The binder covers a stretch of β-sheet on a VTC domain-containing protein from Methanomicrobia, along with the helices and loops beside it. The strands are rich in lysine and arginine, while leucines and tyrosines offer places for nonpolar packing.

Target: MMKTSPTPLSSLPAELERFEKITLEELKNSDAQLLNRKERKFLMTRAQFSELLTGLSGSYRVLEIDHSRMSRYSTDYYDTDSFLTYLQHHNGKANRFKLRVRHYLSSGDSYLEIKEKRNTGNTMKRRIPVEGDTKLSEPAPEAFLSSAFPYDYRAFHPVLTTDYTRVTLVARDHPERITFDLDLSFQTDECEYSYPDVVVGEIKHNCPLRQSPAGALLHTLGIRSTSFSKYCTGISLTRTQVKHNRFKKNLLLLDKLSRGGTCIC

Starting nanobody (VHH): EVQLVESGGGLVQPGGSLTLSCAASGFTISGYRMAWYRQAPGKKRELVAGITREGKTAYMDSVKGRFTISRDNAKNSVYLQMNSLRAEDTAVYYCATNDGTLDLPGMVWGQGTLVTVSS

The two are predicted to dock like this:
Amino acid sequence: MMKTSPTPLSSLPAELERFEKITLEELKNSDAQLLNRKERKFLMTRAQFSELLTGLSGSYRVLEIDHSRMSRYSTDYYDTDSFLTYLQHHNGKANRFKLRVRHYLSSGDSYLEIKEKRNTGNTMKRRIPVEGDTKLSEPAPEAFLSSAFPYDYRAFHPVLTTDYTRVTLVARDHPERITFDLDLSFQTDECEYSYPDVVVGEIKHNCPLRQSPAGALLHTLGIRSTSFSKYCTGISLTRTQVKHNRFKKNLLLLDKLSRGGTCIC
Amino acid sequence: EVQLVESGGGLVQPGGSLTLSCAASGFTISGYRMAWYRQAPGKKRELVAGITREGKTAYMDSVKGRFTISRDNAKNSVYLQMNSLRAEDTAVYYCATNDGTLDLPGMVWGQGTLVTVSS
Repeated sequence: MMKTSPTPLSSLPAELERFEKITLEELKNSDAQLLNRKERKFLMTRAQFSELLTGLSGSYRVLEIDHSRMSRYSTDYYDTDSFLTYLQHHNGKANRFKLRVRHYLSSGDSYLEIKEKRNTGNTMKRRIPVEGDTKLSEPAPEAFLSSAFPYDYRAFHPVLTTDYTRVTLVARDHPERITFDLDLSFQTDECEYSYPDVVVGEIKHNCPLRQSPAGALLHTLGIRSTSFSKYCTGISLTRTQVKHNRFKKNLLLLDKLSRGGTCIC
Repeated sequence: EVQLVESGGGLVQPGGSLTLSCAASGFTISGYRMAWYRQAPGKKRELVAGITREGKTAYMDSVKGRFTISRDNAKNSVYLQMNSLRAEDTAVYYCATNDGTLDLPGMVWGQGTLVTVSS
């Protein structure tokens, strides 16, 4: 039986070739890494993403790592058997945590991360480098978790993997960074949901969004900001036994934009 | 250019004390978690201590109670006070930062400073 030809892994938008590159070293040395905590998220189609890129190439530089403008990310989320941190988010707890291992597949770097949302509205991230196959019981993870994570980390295990390809844009003339996550998928041992036609955008900025070239163009395209959590969305899709009413609006938007995504369960 | 430069390493007797300094340039440390790592010959680089931008600290069990990490954002510097030194503390010590706020790969490392604990 003939194997189907694989779809090219990077269906790189031709529009990205028009952007001036920024290297990882340059970005780490720039004021763009010092951005204010204002963050806005957007869901759009691939077609809208391509249209957006056409209008942005004069105002932004594109991150290039190892000759690629697209970087592969994989994130393993950890939770308890009762989905403690998911339910805290679902139930609107103001001070809440997420625990994850994030893999930067292009560079081979991996990090154990704690994301804390404070009731002041601030998001605080703490991370340490780890091996890609790390266990939370290893000495460095254990020391980190014992001091920085308020729950018994031994009750936490992998519950969801998210995969996506990221494009990063950095504004040329002001402190702004935009990420676009393509080829989003959510995976458990038993299920995979794939959304190849959905793009998740995030703008980190200091200025009013209308004054951002990207913000202005998103407004012209009718793309509104939304709340979106990859973790909570993935759990809602893959774990039917947990309540998810608070995420129904985002699930419906995701379904509308994807025209019925792909589920393998 | 973003740089981290360590200093203060040297030869010290068991039970002695040493203070390492890390001077940062090309960025302001106030927005970043800073850490000390060490690497003994033939071993993997390992975390020693970390300090968040808010000043919360974390230590490996092997150094807890003996080492103290601190930061001085006004001097753009991080310190490691090492007391009650032992032979197993002999290593090259590296200052490092992660840029978790940007969700980018890679750490920024200093060049390292050698600490030798020997009679």

Numbering runs sequentially along each chain, with no antibody scheme. All structures and binding outcomes here are computed rather than measured.

In the starting model, CDR3 makes most of the contacts. Binder D103 forms salt bridges with target R102, K125 and K204, and binder L104, P105 and M107 supply nonpolar packing. Every mutation below is in the binder, and each mutant is ranked against the reference, meaning the best design so far.

In the N98M/D99G mutant, the predicted interaction with the target is weakened. Binder N98 lies against target R127 and hydrogen-bonds to its backbone, while D99 only grazes target K28 and R127. The mutant has no reliable pose. Methionine cannot replace the amide's hydrogen bond, but either mutation could be responsible.

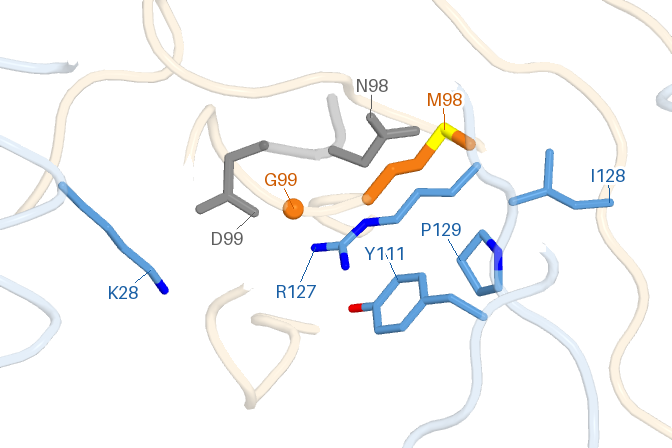
N98M and D99G near target K28 and R127, with old side chains gray, new ones orange and target residues blue. Dashes in these pictures mark polar contacts in a single prediction; the description keeps to bonds found in a majority of the models.

The L104Y mutant is expected to lose affinity. Binder L104 nestles against target L24, L27 and K28, and its backbone bonds to target R127. Tyrosine cannot be placed with confidence, though its larger, hydroxyl-bearing ring may fit this helical patch poorly.

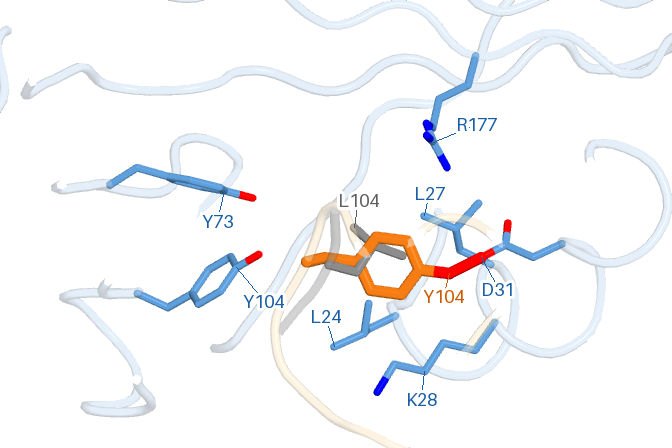
L104Y with target L24, L27, K28 and Y73.

With T101K, modelled binding goes down. Binder T101 just brushes target R37, R177 and K204. The new contacts are uncertain, but a lysine among those positive side chains would plausibly be repelled.

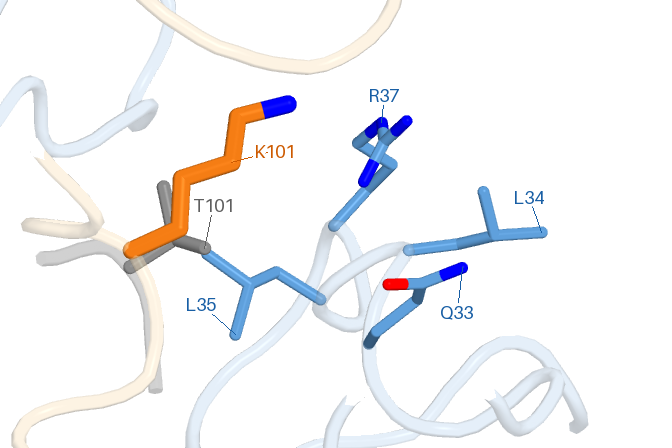
T101K with target Q33, L34, L35 and R37.

The predicted outcome of L104K is a loss of binding. No dependable complex emerges. Leucine covers target L24 and L27, and putting a charged group there probably carries a cost in stripping away its water.

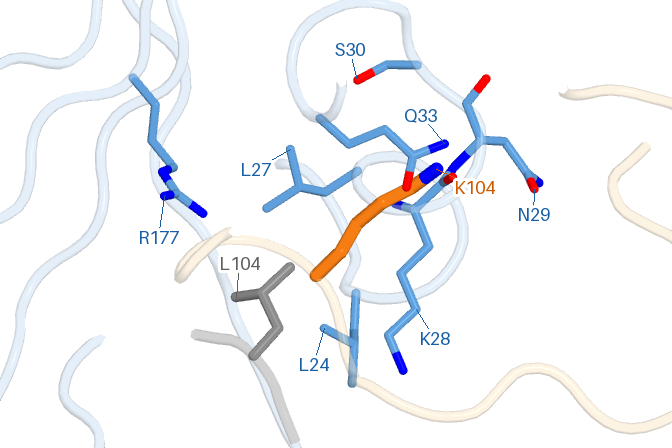
L104K laid onto the earlier design's pose, with target L24, L27 and K28.

Following N98Q and L102E, the target is expected to be bound worse than by the reference. Binder N98 bonds to the backbone of target R127, and L102 rests on target R177. The mutant's placement is unresolved. Glutamine may overshoot the hydrogen bond or glutamate may pack less well, and the two effects cannot be separated.

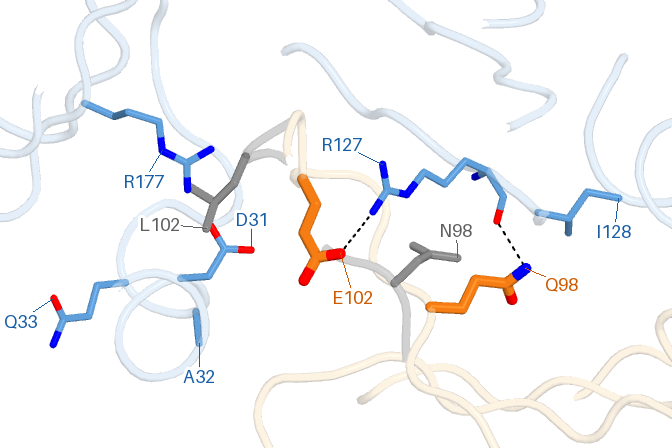
N98Q and L102E with target D31, R127 and R177.

In the N98F mutant, the computed interaction is weakened. The model settles on no trustworthy pose. Phenylalanine adds bulk and has no polar group for the backbone of target R127, which suggests that the small amide matters.

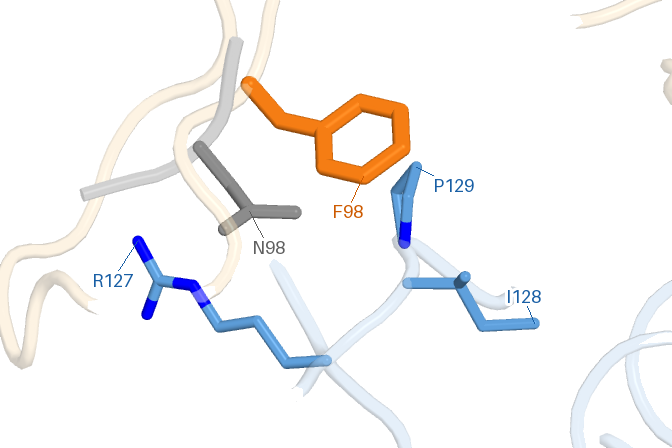
N98F with target R127, I128 and P129.

The T57Y/L104F mutant is predicted to lose affinity. Binder T57, in CDR2, scarcely reaches target S147, whereas L104 sits on target L24, L27 and K28. Neither new ring is reliably positioned. A preference for leucine's shape would fit all the substitutions at 104, although T57Y may contribute here.

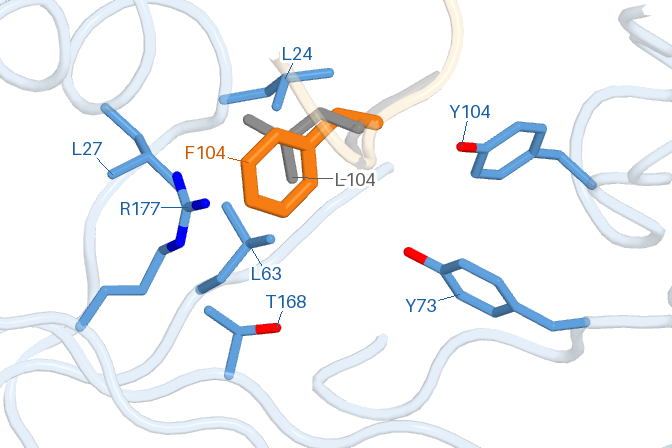
L104F with target L24, L27, L63 and Y73.

With D99G and L102W, predicted binding goes up, and this mutant becomes the reference. Where binder L102 leans on target R177, W102 lies against target K125 and R127 and makes a backbone hydrogen bond to R127. A broad indole suits the long side chains of these basic residues. Binder G99 gives up aspartate's glancing contacts and has no lasting partner.

Nearby, binder N98 gains a further hydrogen bond to target R127, and binder T101 takes over from L104 in packing against target K28. Tryptophan makes the visible new contacts, but glycine could help the loop rearrange, so the credit belongs to the pair.

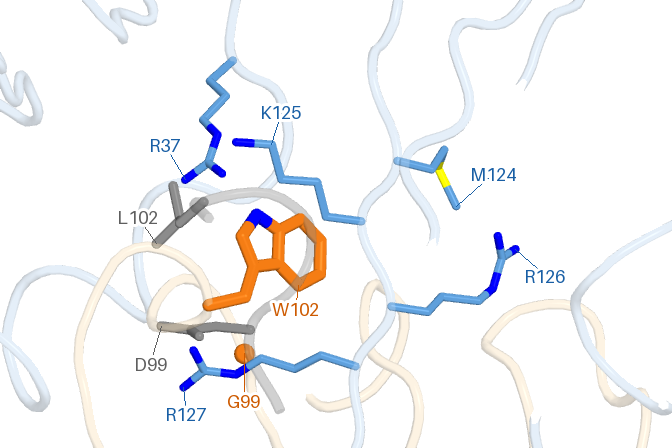
D99G and L102W, with the old binder laid onto the new pose beside target K125, R126 and R127.

The computed outcome of W102E with G106I is a large loss of binding. In the reference, W102 covers target K125 and R127, and the G106 backbone bonds to target D109, Y111 and R127. The mutant cannot be positioned reliably. Losing the indole and crowding the loop at the glycine are both possible causes.

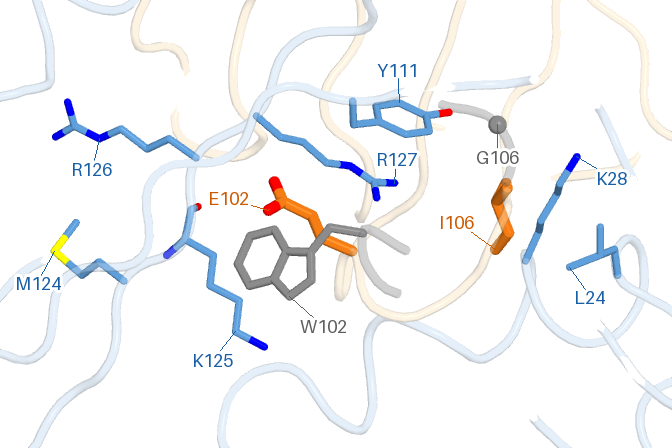
W102E and G106I with target Y111, K125 and R127.

Following W102Q, the target is predicted to be bound far worse. With no credible pose the reason is an inference, but glutamine offers target K125 and R127 much less surface than tryptophan. Binder G99 is still present, so it does not sustain the gain regardless of its partner at 102.

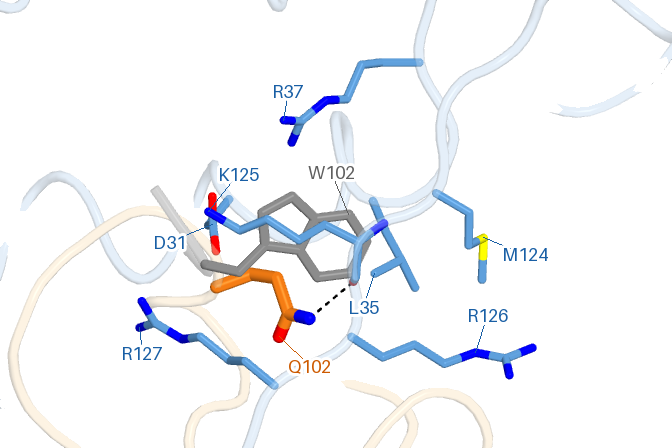
W102Q with target K125, R126 and R127.

In the N98M mutant, the modelled interaction is greatly weakened. Binder N98 now has both its original and its added hydrogen bond to target R127. Methionine's contacts are undetermined, but this single change supports the idea that asparagine's polar tip helps anchor the loop.

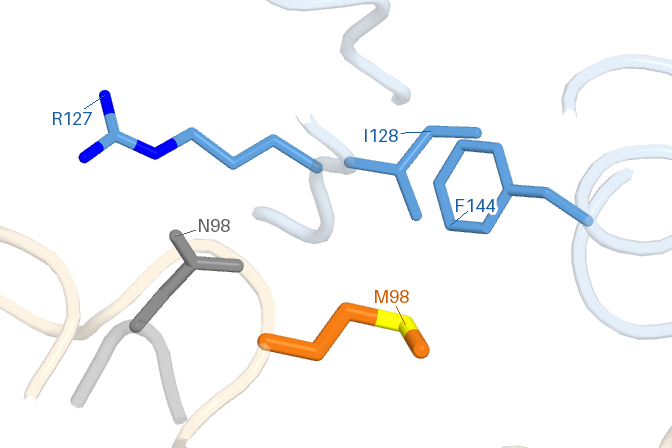
N98M laid onto the earlier design's pose, with target R127, I128 and F144.

The P105A mutant is expected to lose much of its affinity. Binder P105 fits among target L24, I65, Y104 and D109, with a backbone bond to target K28. The alanine version has no well-defined pose, perhaps because it both fills less space and releases proline's restraint on the backbone.

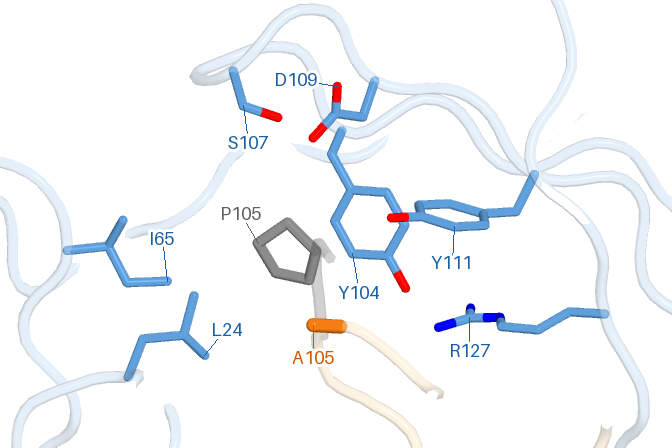
P105A with target L24, I65, Y104 and D109.

With W102Y, predicted binding drops sharply. No convincing arrangement replaces tryptophan's packing against target K125 and R127. An aromatic ring alone appears insufficient, so the size or shape of the indole probably counts.

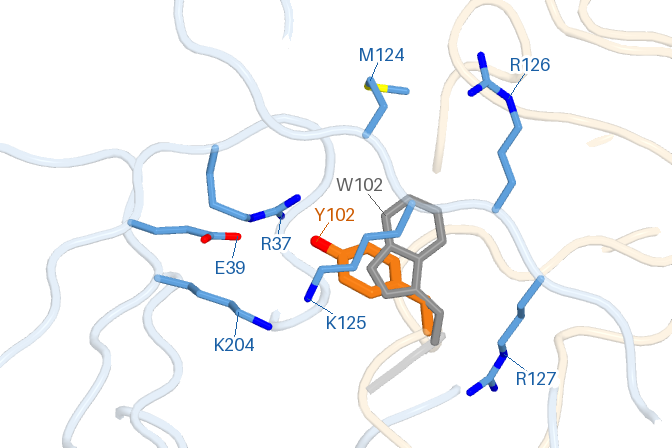
W102Y with target M124, K125, R126 and R127.

The predicted outcome of Y32A is a gain in binding, and it joins D99G and L102W in the reference. Binder Y32, in CDR1, touches target L35, whereas alanine makes no persistent contact. The contacts do not explain the improvement, though removing a bulky ring might let neighboring loops settle better.

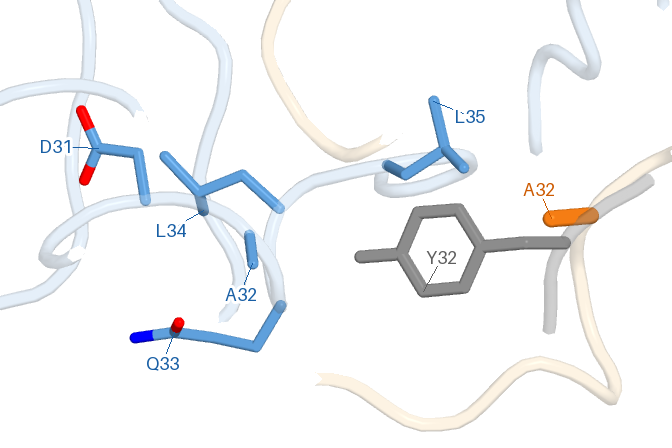
Y32A with target D31, Q33 and L35.

Following W102R, the target is expected to be bound far worse than by the reference. Binder W102 now meets target E113 as well as K125 and R127. Arginine could in principle pair with the glutamate, but it has no dependable pose. It lacks the indole and may also be repelled by the basic neighbors.

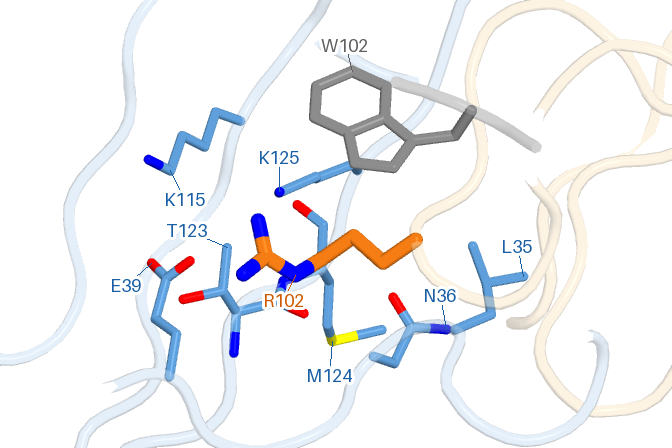
W102R laid onto the earlier design's pose, with target E39, M124 and K125.

In the G100Y mutant, the computed interaction is weakened. Binder G100 skims target D31 and A32, and tyrosine adds only a faint touch on target K28. Elsewhere, binder R33 loses its packing with target F144, binder M60 leaves target P139, and binder N98 loses a hydrogen bond to target R127. The ring seems to shift the binder while gaining little itself.

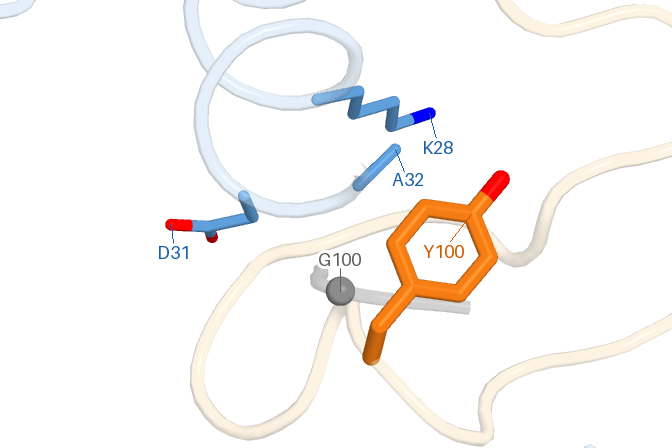
G100Y with target K28, D31 and A32.

The R53L mutant is predicted to gain substantially in affinity and becomes the reference. Both side chains at this CDR2 position rest against target M124, so the contacts alone do not account for the change. Leucine is a natural partner for methionine, and removing a positive charge near target R118 and R126 may ease repulsion.

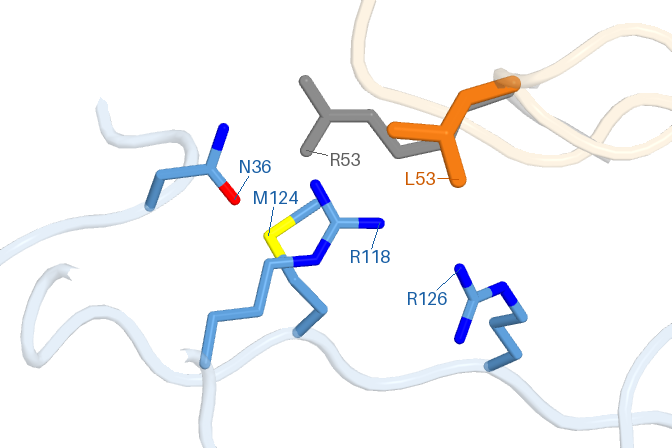
R53L with target R118, M124 and R126.

The best design in the series carries Y32A, R53L, D99G and L102W. It ranks far above the start in predicted binding, and its interface is modelled with confidence.

Final nanobody: EVQLVESGGGLVQPGGSLTLSCAASGFTISGARMAWYRQAPGKKRELVAGITLEGKTAYMDSVKGRFTISRDNAKNSVYLQMNSLRAEDTAVYYCATNGGTWDLPGMVWGQGTLVTVSS

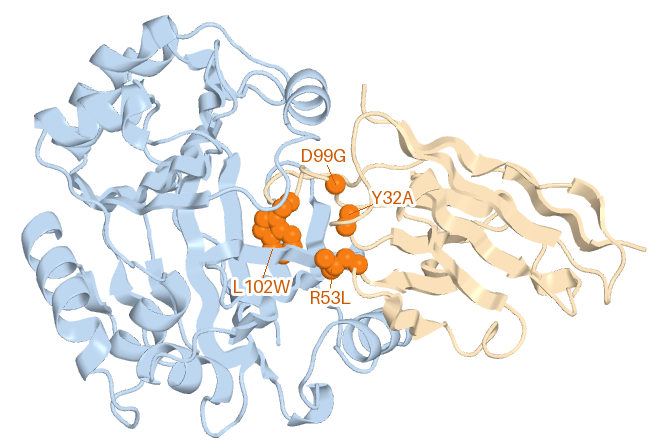
The whole final complex, with the target pale blue, the binder pale orange and the side chains that differ from the start as orange spheres.

For this target, the predictions favor a CDR3 that grips the strand around target K125 and R127. That means asparagine at binder 98 for hydrogen bonding and tryptophan at 102 for broad packing, here accompanied by glycine at 99. Binder D103 supplies the negative charge for target R102, K125 and K204, although no mutant tests it. Beside it, binder L104 and P105 provide compact nonpolar side chains for the patch around target L24. Binder G106 contributes backbone hydrogen bonds, but is varied only in a double mutant.

Outside CDR3, the models prefer a small residue at binder 32 and leucine over arginine at 53, against target M124. They disfavor lysine at binder 101, tyrosine at 100, longer side chains at 98, rings or a positive charge at 104, and trimming P105 to alanine. Do not assume that a similar residue can stand in for binder W102, since even tyrosine is predicted to bind far worse.